# A nanobody against a Microbacteriaceae DNA mismatch repair protein

A tryptophan, set in a loop just past the end of a strand, is the landmark of this site. The strand offers backbone for hydrogen bonding, and a nearby helix adds acidic and nonpolar side chains. The target is a DNA mismatch repair protein from Microbacteriaceae, possibly a single domain of it.

Target sequence: MSAIATNATRTREPFPDVVPGLQISPAAPGLWRVTRPQGAVLGHIEQRGVGAELRFGAKRLVAGGIRSIELGEFWSSRDAAEVFR

Starting nanobody: QVQLQESGGGLVQAGDSLRLSCAASGRTSDIYLMGWFRQAPGKEREFVAGIKWSGDRTHYADFVKGRFTISRDNVKNTVYLQMNSLKPEDTAVYYCAALTRKLSSLSEEFYDYWGQGTQVTVSS

All structures here are predictions, and effects on binding are computed from them rather than measured. Numbering is sequential along each chain, not by an antibody scheme. Each trial mutates the nanobody and is compared with the baseline, the best design so far.

At the outset, the nanobody's CDR3 lies along target Glu73, Phe74 and Trp75 and reaches the helix at Asp79 and Val83. Side chains from CDR1 and CDR2 also lean on Trp75.

## Around the target's Phe74 and Trp75

The first trial, p.Leu106Asn, is predicted to bind better. The leucine rests against target Arg55, Glu73, Phe74 and Trp75. Asparagine gives up that packing, keeps the main-chain hydrogen bond with Glu73 and adds a bond to Trp75, while the nanobody's His59 now meets Arg55. A small amide plausibly suits this partly polar spot, and Asn106 joins the baseline.

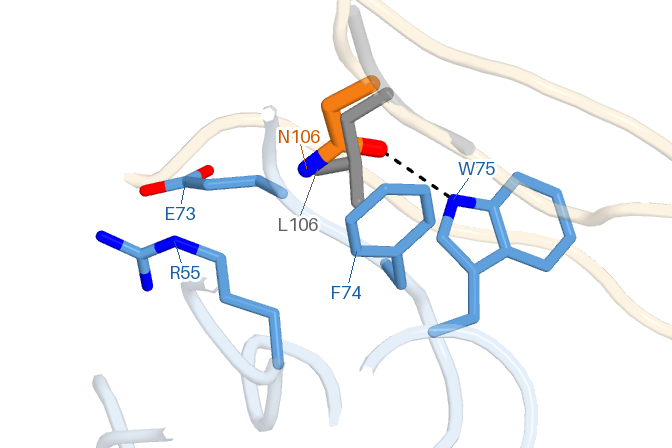
p.Leu106Asn beside target Arg55, Glu73, Phe74 and Trp75, with the old side chain gray, the new one orange and target residues blue. Dashes in these pictures mark polar contacts in a single prediction; the discussion ignores those that don't recur across predictions.

With p.Phe110Val, the design comes out behind in the prediction. Phenylalanine spans target Phe74 and Val83, whereas the shorter valine reaches only Phe74. His59 of the nanobody also loses a hydrogen bond to the target's Leu54 backbone. Phe110 stays.

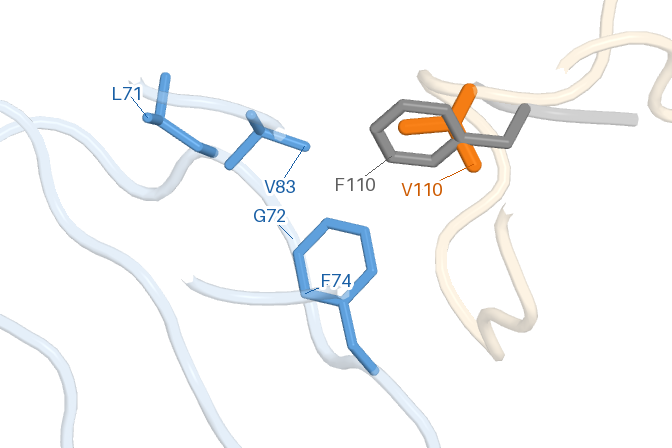
p.Phe110Val with target Leu71, Gly72, Phe74 and Val83.

The pair p.Ile51Leu and p.Ser104Pro is strongly disfavored by the calculation. Either residue at CDR2 position 51 only grazes target Trp75. Pro104 keeps the serine's contacts with Trp75 but, lacking a backbone NH, loses the hydrogen bond to target Asp79, and Phe110 slips off Val83. Proline is the likelier cause, though it is not tested alone.

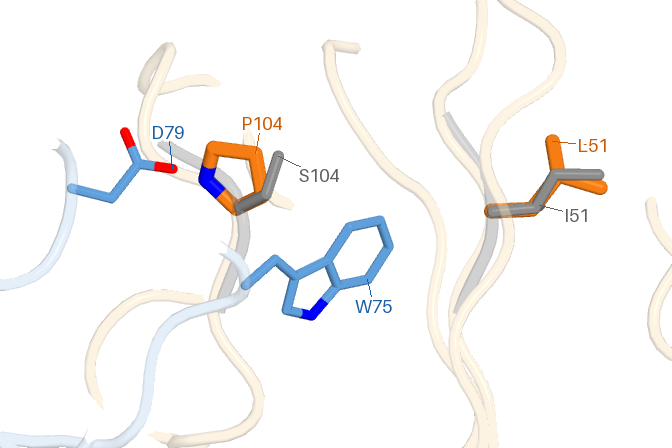
p.Ser104Pro and p.Ile51Leu with target Trp75 and Asp79.

Together, p.Gly50Leu, p.Leu103Asn and p.Ser104Lys are predicted to bind far worse, and the nanobody cannot be placed reliably. The mutations add bulk near target Trp75, remove a leucine from Phe74 and Asp79, and put a positive charge where serine meets Trp75 and Asp79. Any of these could be responsible.

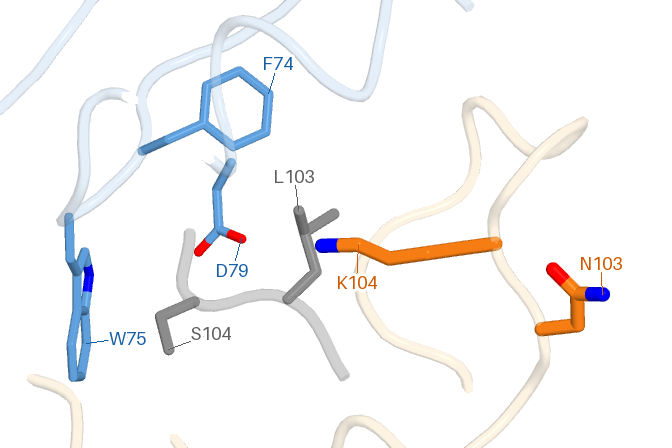
p.Ser104Lys and p.Leu103Asn laid onto the earlier pose, with target Phe74, Trp75 and Asp79.

The combination of p.Leu33Tyr, p.Lys102Arg and p.Phe110Val comes out ahead in the prediction. Tyr33 in CDR1 takes over the leucine's contact with target Trp75, and framework Phe47 joins it as the nanobody's Arg57 withdraws. Lys102 only brushed target Asp79, whereas Arg102 bonds through its backbone to target Arg78, despite their like charges. Val110 again reaches only Phe74, but the nanobody's Arg101 now covers Val83 and bonds to the Glu82 backbone. That may explain why valine, unfavorable alone, is acceptable here. All three mutations are carried forward.

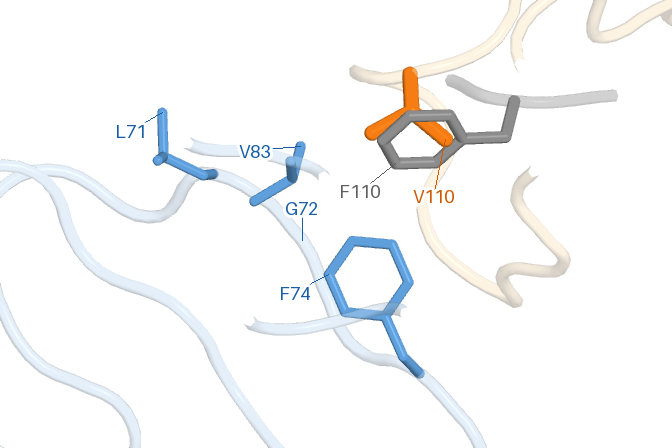
p.Phe110Val with target Leu71, Gly72, Phe74 and Val83.

## The strand edge

Introducing p.Ser104Gln and p.Glu109Lys leaves predicted binding about the same. Gln104 keeps the serine's contact with target Trp75 and its backbone bond to Asp79. Where Glu109 hardly reached the strand, lysine bonds to the target's Glu70 backbone and lies against Leu71. The nanobody's Arg101 leaves Val83, perhaps offsetting this, and neither mutation is kept.

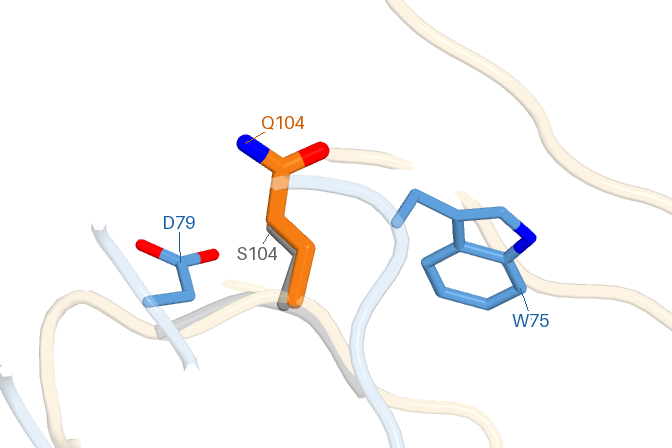
p.Ser104Gln with target Trp75 and Asp79.

The calculation heavily disfavors p.Tyr33Trp with p.Ser105Asp and p.Ser107Gln, finding no dependable binding mode. In the baseline both serines bond to the target's Glu73 backbone, with Ser105 against Phe74 and Ser107 against Gly72. Larger side chains may not fit so close to the strand, though the bigger ring at position 33 could also crowd Trp75.

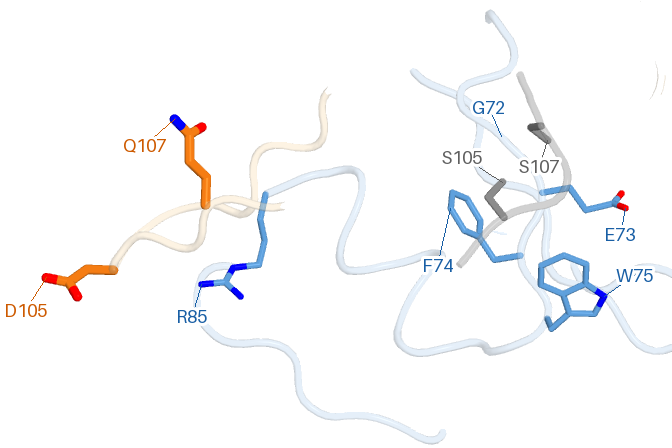
p.Ser105Asp and p.Ser107Gln laid onto the earlier pose, with target Gly72, Glu73, Phe74, Trp75 and Arg85.

A design carrying p.His59Tyr, p.Ser104Asp and p.Ser107Pro falls far behind in the prediction and docks differently. His59 lay against target Trp75, but Tyr59 ends up on Phe74 and Val83. Asp104 makes no lasting contact, and Pro107, without the serine hydroxyl, leaves the strand and only skims target Arg60. With the whole pose changed, no single mutation can be blamed.

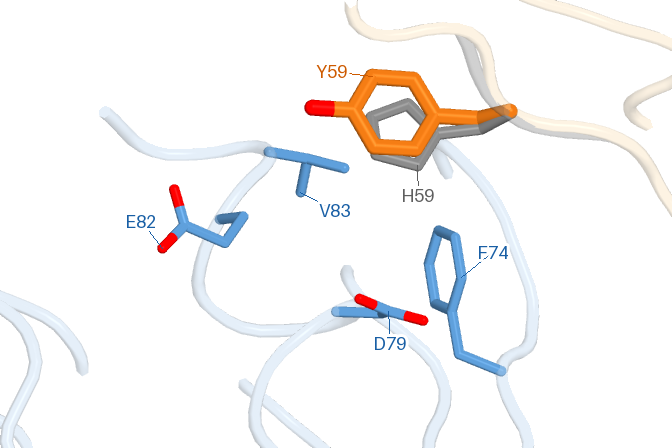
p.His59Tyr with the old binder laid onto the new pose, beside target Phe74, Asp79, Glu82 and Val83.

## The helix face

On its own, p.Leu103Phe comes out level in the prediction. The ring covers the same target residues as leucine: Phe74, Asp79, Glu82 and Val83. The patch apparently accepts a larger hydrophobe, although the nanobody's Arg101 loses its hold on Glu82 and Val83. Leu103 remains.

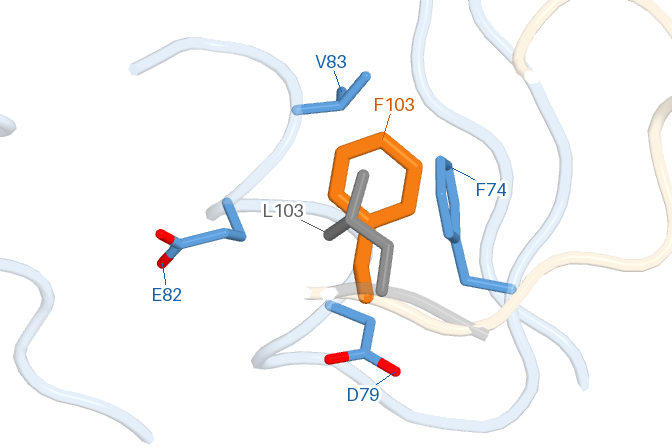
p.Leu103Phe with target Phe74, Asp79, Glu82 and Val83.

The charge reversal p.Arg101Glu is predicted to bind much worse. Arginine bonds to the backbone of target Glu82 and Arg85 and lies against Val83, while glutamate holds no stable contact. A carboxylate cannot donate hydrogen bonds to backbone carbonyls and is probably repelled by the acidic helix. The nanobody's Arg102 also loses target Arg78, and Leu103 loses Glu82.

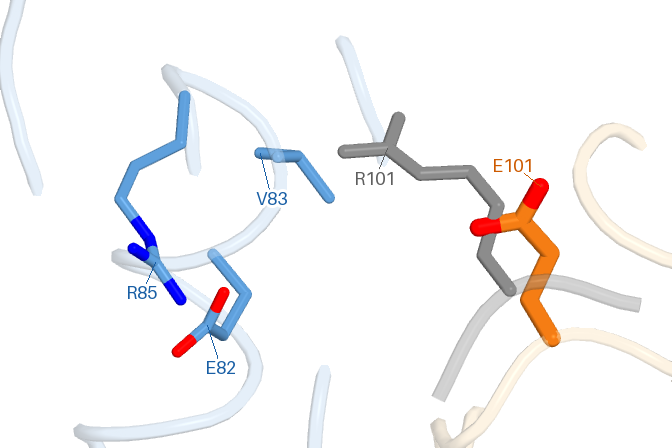
p.Arg101Glu with target Glu82, Val83 and Arg85.

The calculation is essentially indifferent to p.Leu99Ile. Neither side chain at this CDR3 position engages the target consistently, and the baseline keeps leucine.

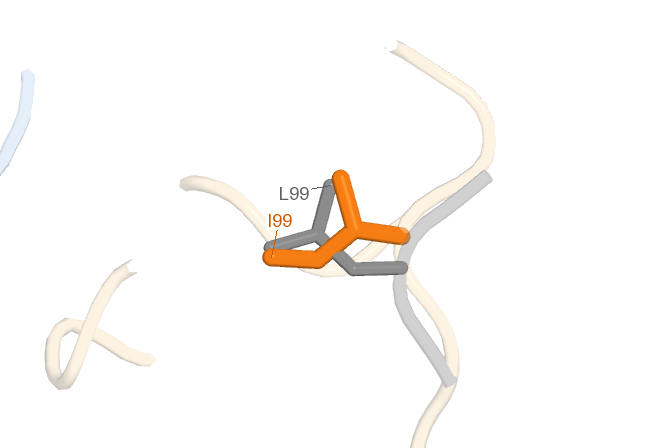
p.Leu99Ile, with no target residue close enough to draw.

Pairing p.Arg101Pro with p.Leu103Ile puts the design far behind in the prediction, without a trustworthy pose. Proline cannot make arginine's bonds to target Glu82 and Arg85, consistent with the glutamate result. Isoleucine, branched near its backbone, may also fit the Phe74 and Val83 patch poorly.

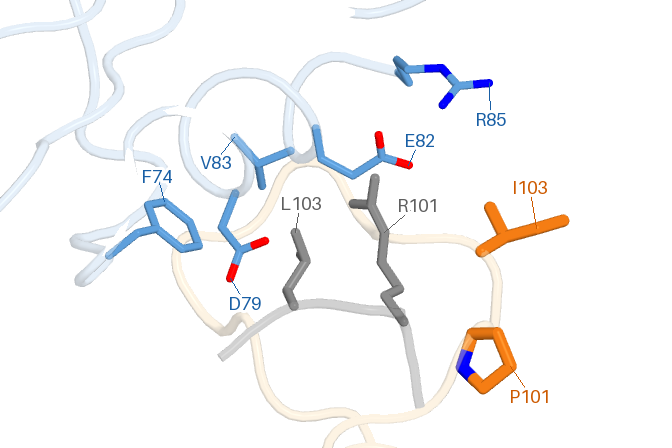
p.Leu103Ile and p.Arg101Pro laid onto the earlier pose, with target Phe74, Asp79, Glu82, Val83 and Arg85.

## CDR3 along the strand and helix

The mutations p.Ser104Ala and p.Asn106Tyr are sharply disfavored by the calculation, and the placement becomes uncertain. In this baseline, Asn106 bonds to target Glu73 through both main chain and side chain and nestles against Trp75, so tyrosine may be too large. Alanine could in principle keep the backbone bond to Asp79, but the two effects are not separated.

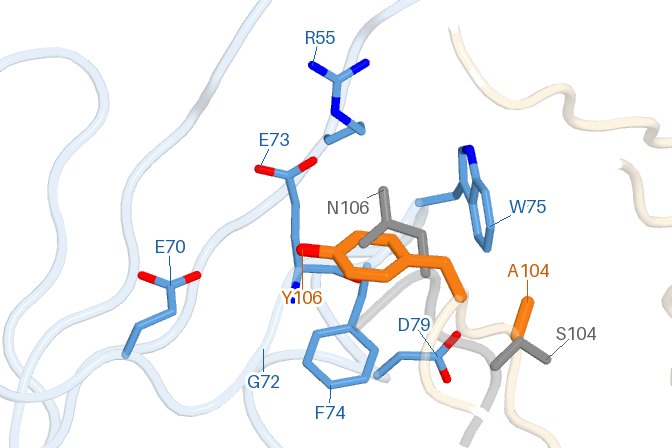
p.Asn106Tyr and p.Ser104Ala with target Arg55, Glu70, Gly72, Glu73, Phe74, Trp75 and Asp79.

The single mutation p.Ser105Val is predicted to bind far worse, with no convincing complex. Serine bonds to the target's Glu73 backbone while tucked against Phe74. Valine removes the hydroxyl and adds a branch, so lost bonding, crowding or both may be at work.

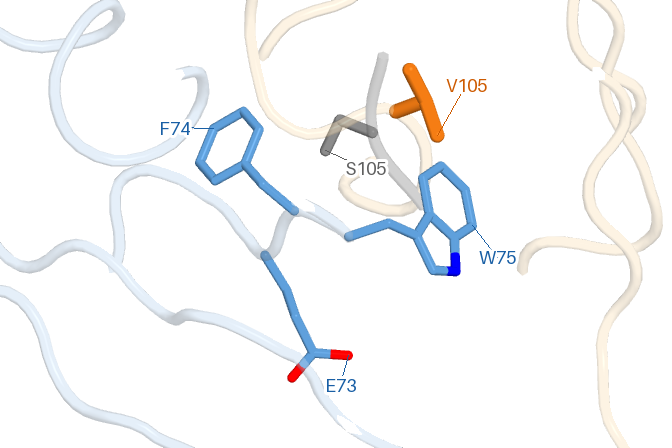
p.Ser105Val laid onto the earlier pose, with target Glu73, Phe74 and Trp75.

Combining p.Leu103Ile, p.Asn106Ser and p.Ser107Pro comes out far behind in the prediction and yields no settled pose. This disturbs the packing against the target's helix, the amide's bond to Glu73 and the hydroxyl's bond to the Glu73 backbone all at once. Ile103 and Pro107 each appear in an earlier disfavored design, but never alone.

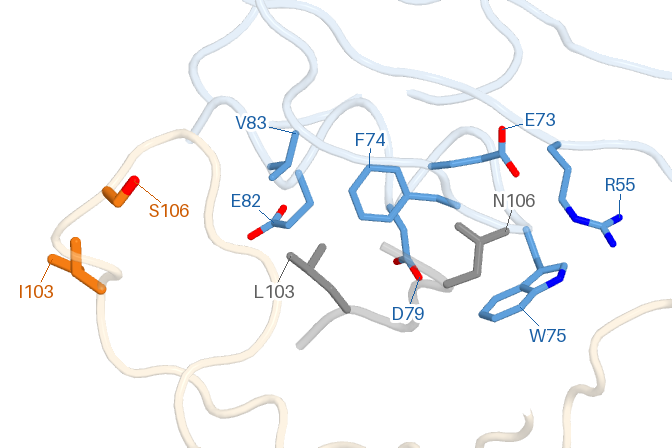
p.Leu103Ile and p.Asn106Ser laid onto the earlier pose, with target Arg55, Glu73, Phe74, Trp75, Asp79, Glu82 and Val83.

The pair p.Ser104Glu and p.Glu109Gln is favored by the calculation. Glu104 preserves the contact with target Trp75 and the backbone bond to Asp79. Gln109 gains a bond to the target's Glu70 backbone and rests on Leu71, while the nanobody's Arg101 leaves Val83. Removing a negative charge near Glu70 may help, but Gln104 with Lys109 made the same contacts without a gain, so contacts do not explain the difference. Both mutations enter the baseline.

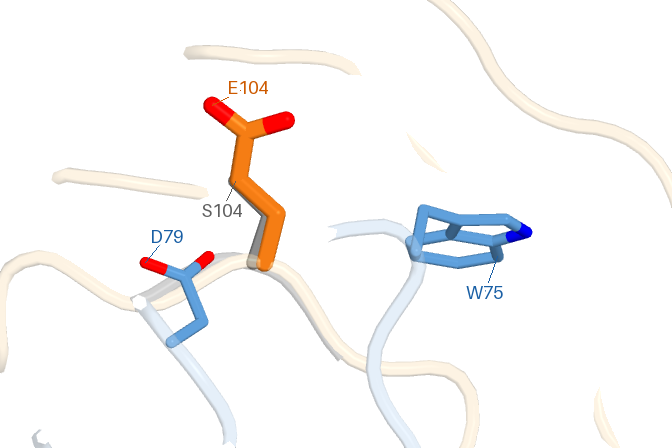
p.Ser104Glu with target Trp75 and Asp79.

With p.Arg102Met, predicted binding is practically unchanged. Arg102 by now only grazes target Asp79, and methionine bonds to target Arg78 through its backbone. The side chain seems to matter little, and arginine stays.

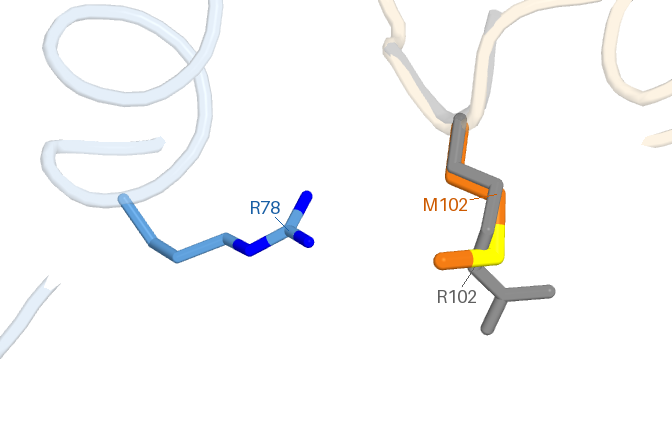
p.Arg102Met with target Arg78.

The calculation strongly disfavors p.Ser107His. Serine sits against target Gly72 and bonds to the Glu73 backbone, whereas histidine finds no steady partner. The pose shifts, costing the nanobody's Tyr33 its contact with Trp75, Arg101 its bond to Arg85 and Leu103 its contact with Glu82. The ring is probably too large to lie so near the strand.

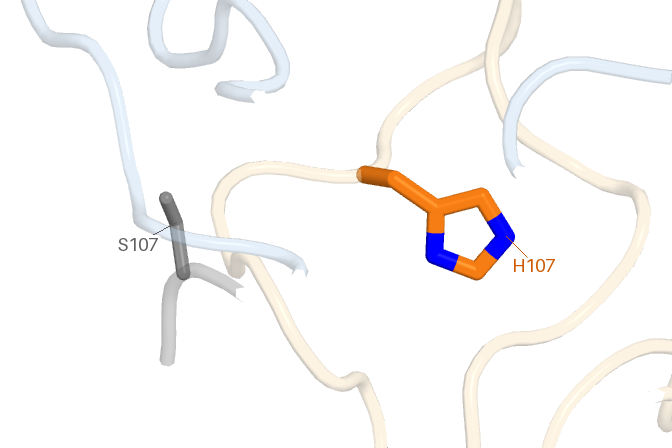
p.Ser107His with the old binder laid onto the new pose and no target residue close enough to draw.

## The interface as a whole

The best design carries p.Leu33Tyr, p.Lys102Arg, p.Ser104Glu, p.Leu106Asn, p.Glu109Gln and p.Phe110Val. It is predicted to bind far better than the starting nanobody, and its interface is modelled with confidence.

Final nanobody: QVQLQESGGGLVQAGDSLRLSCAASGRTSDIYYMGWFRQAPGKEREFVAGIKWSGDRTHYADFVKGRFTISRDNVKNTVYLQMNSLKPEDTAVYYCAALTRRLESNSEQVYDYWGQGTQVTVSS

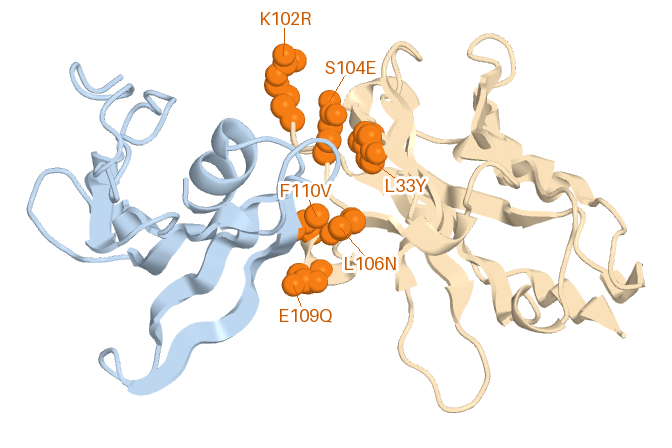
The final complex, with the target pale blue, the nanobody pale orange and side chains that differ from the start as orange spheres.

The predictions favor a CDR3 that hydrogen-bonds along the target's strand with small polar side chains: serine at 105 and 107, and asparagine at 106. At the helix they favor arginine at 101, bonding to the backbone of target Glu82 and Arg85, and leucine or phenylalanine at 103, covering Phe74 and Val83. In the best design, the nanobody's Tyr33, Phe47 and His59 surround target Trp75, and Val110 touches Phe74.

Position 104 accepts serine, glutamine or glutamate, all keeping the backbone bond to target Asp79. Glutamine at 109 reaches Glu70 and Leu71, though its predicted benefit is seen only alongside Glu104. Positions 99 and 102 tolerate the substitutions tried.

The clearest things to avoid are a negative charge at 101 and bulkier replacements for the serines at 105 and 107. Every design with a new proline in CDR3 is also strongly disfavored, though always in company with other mutations.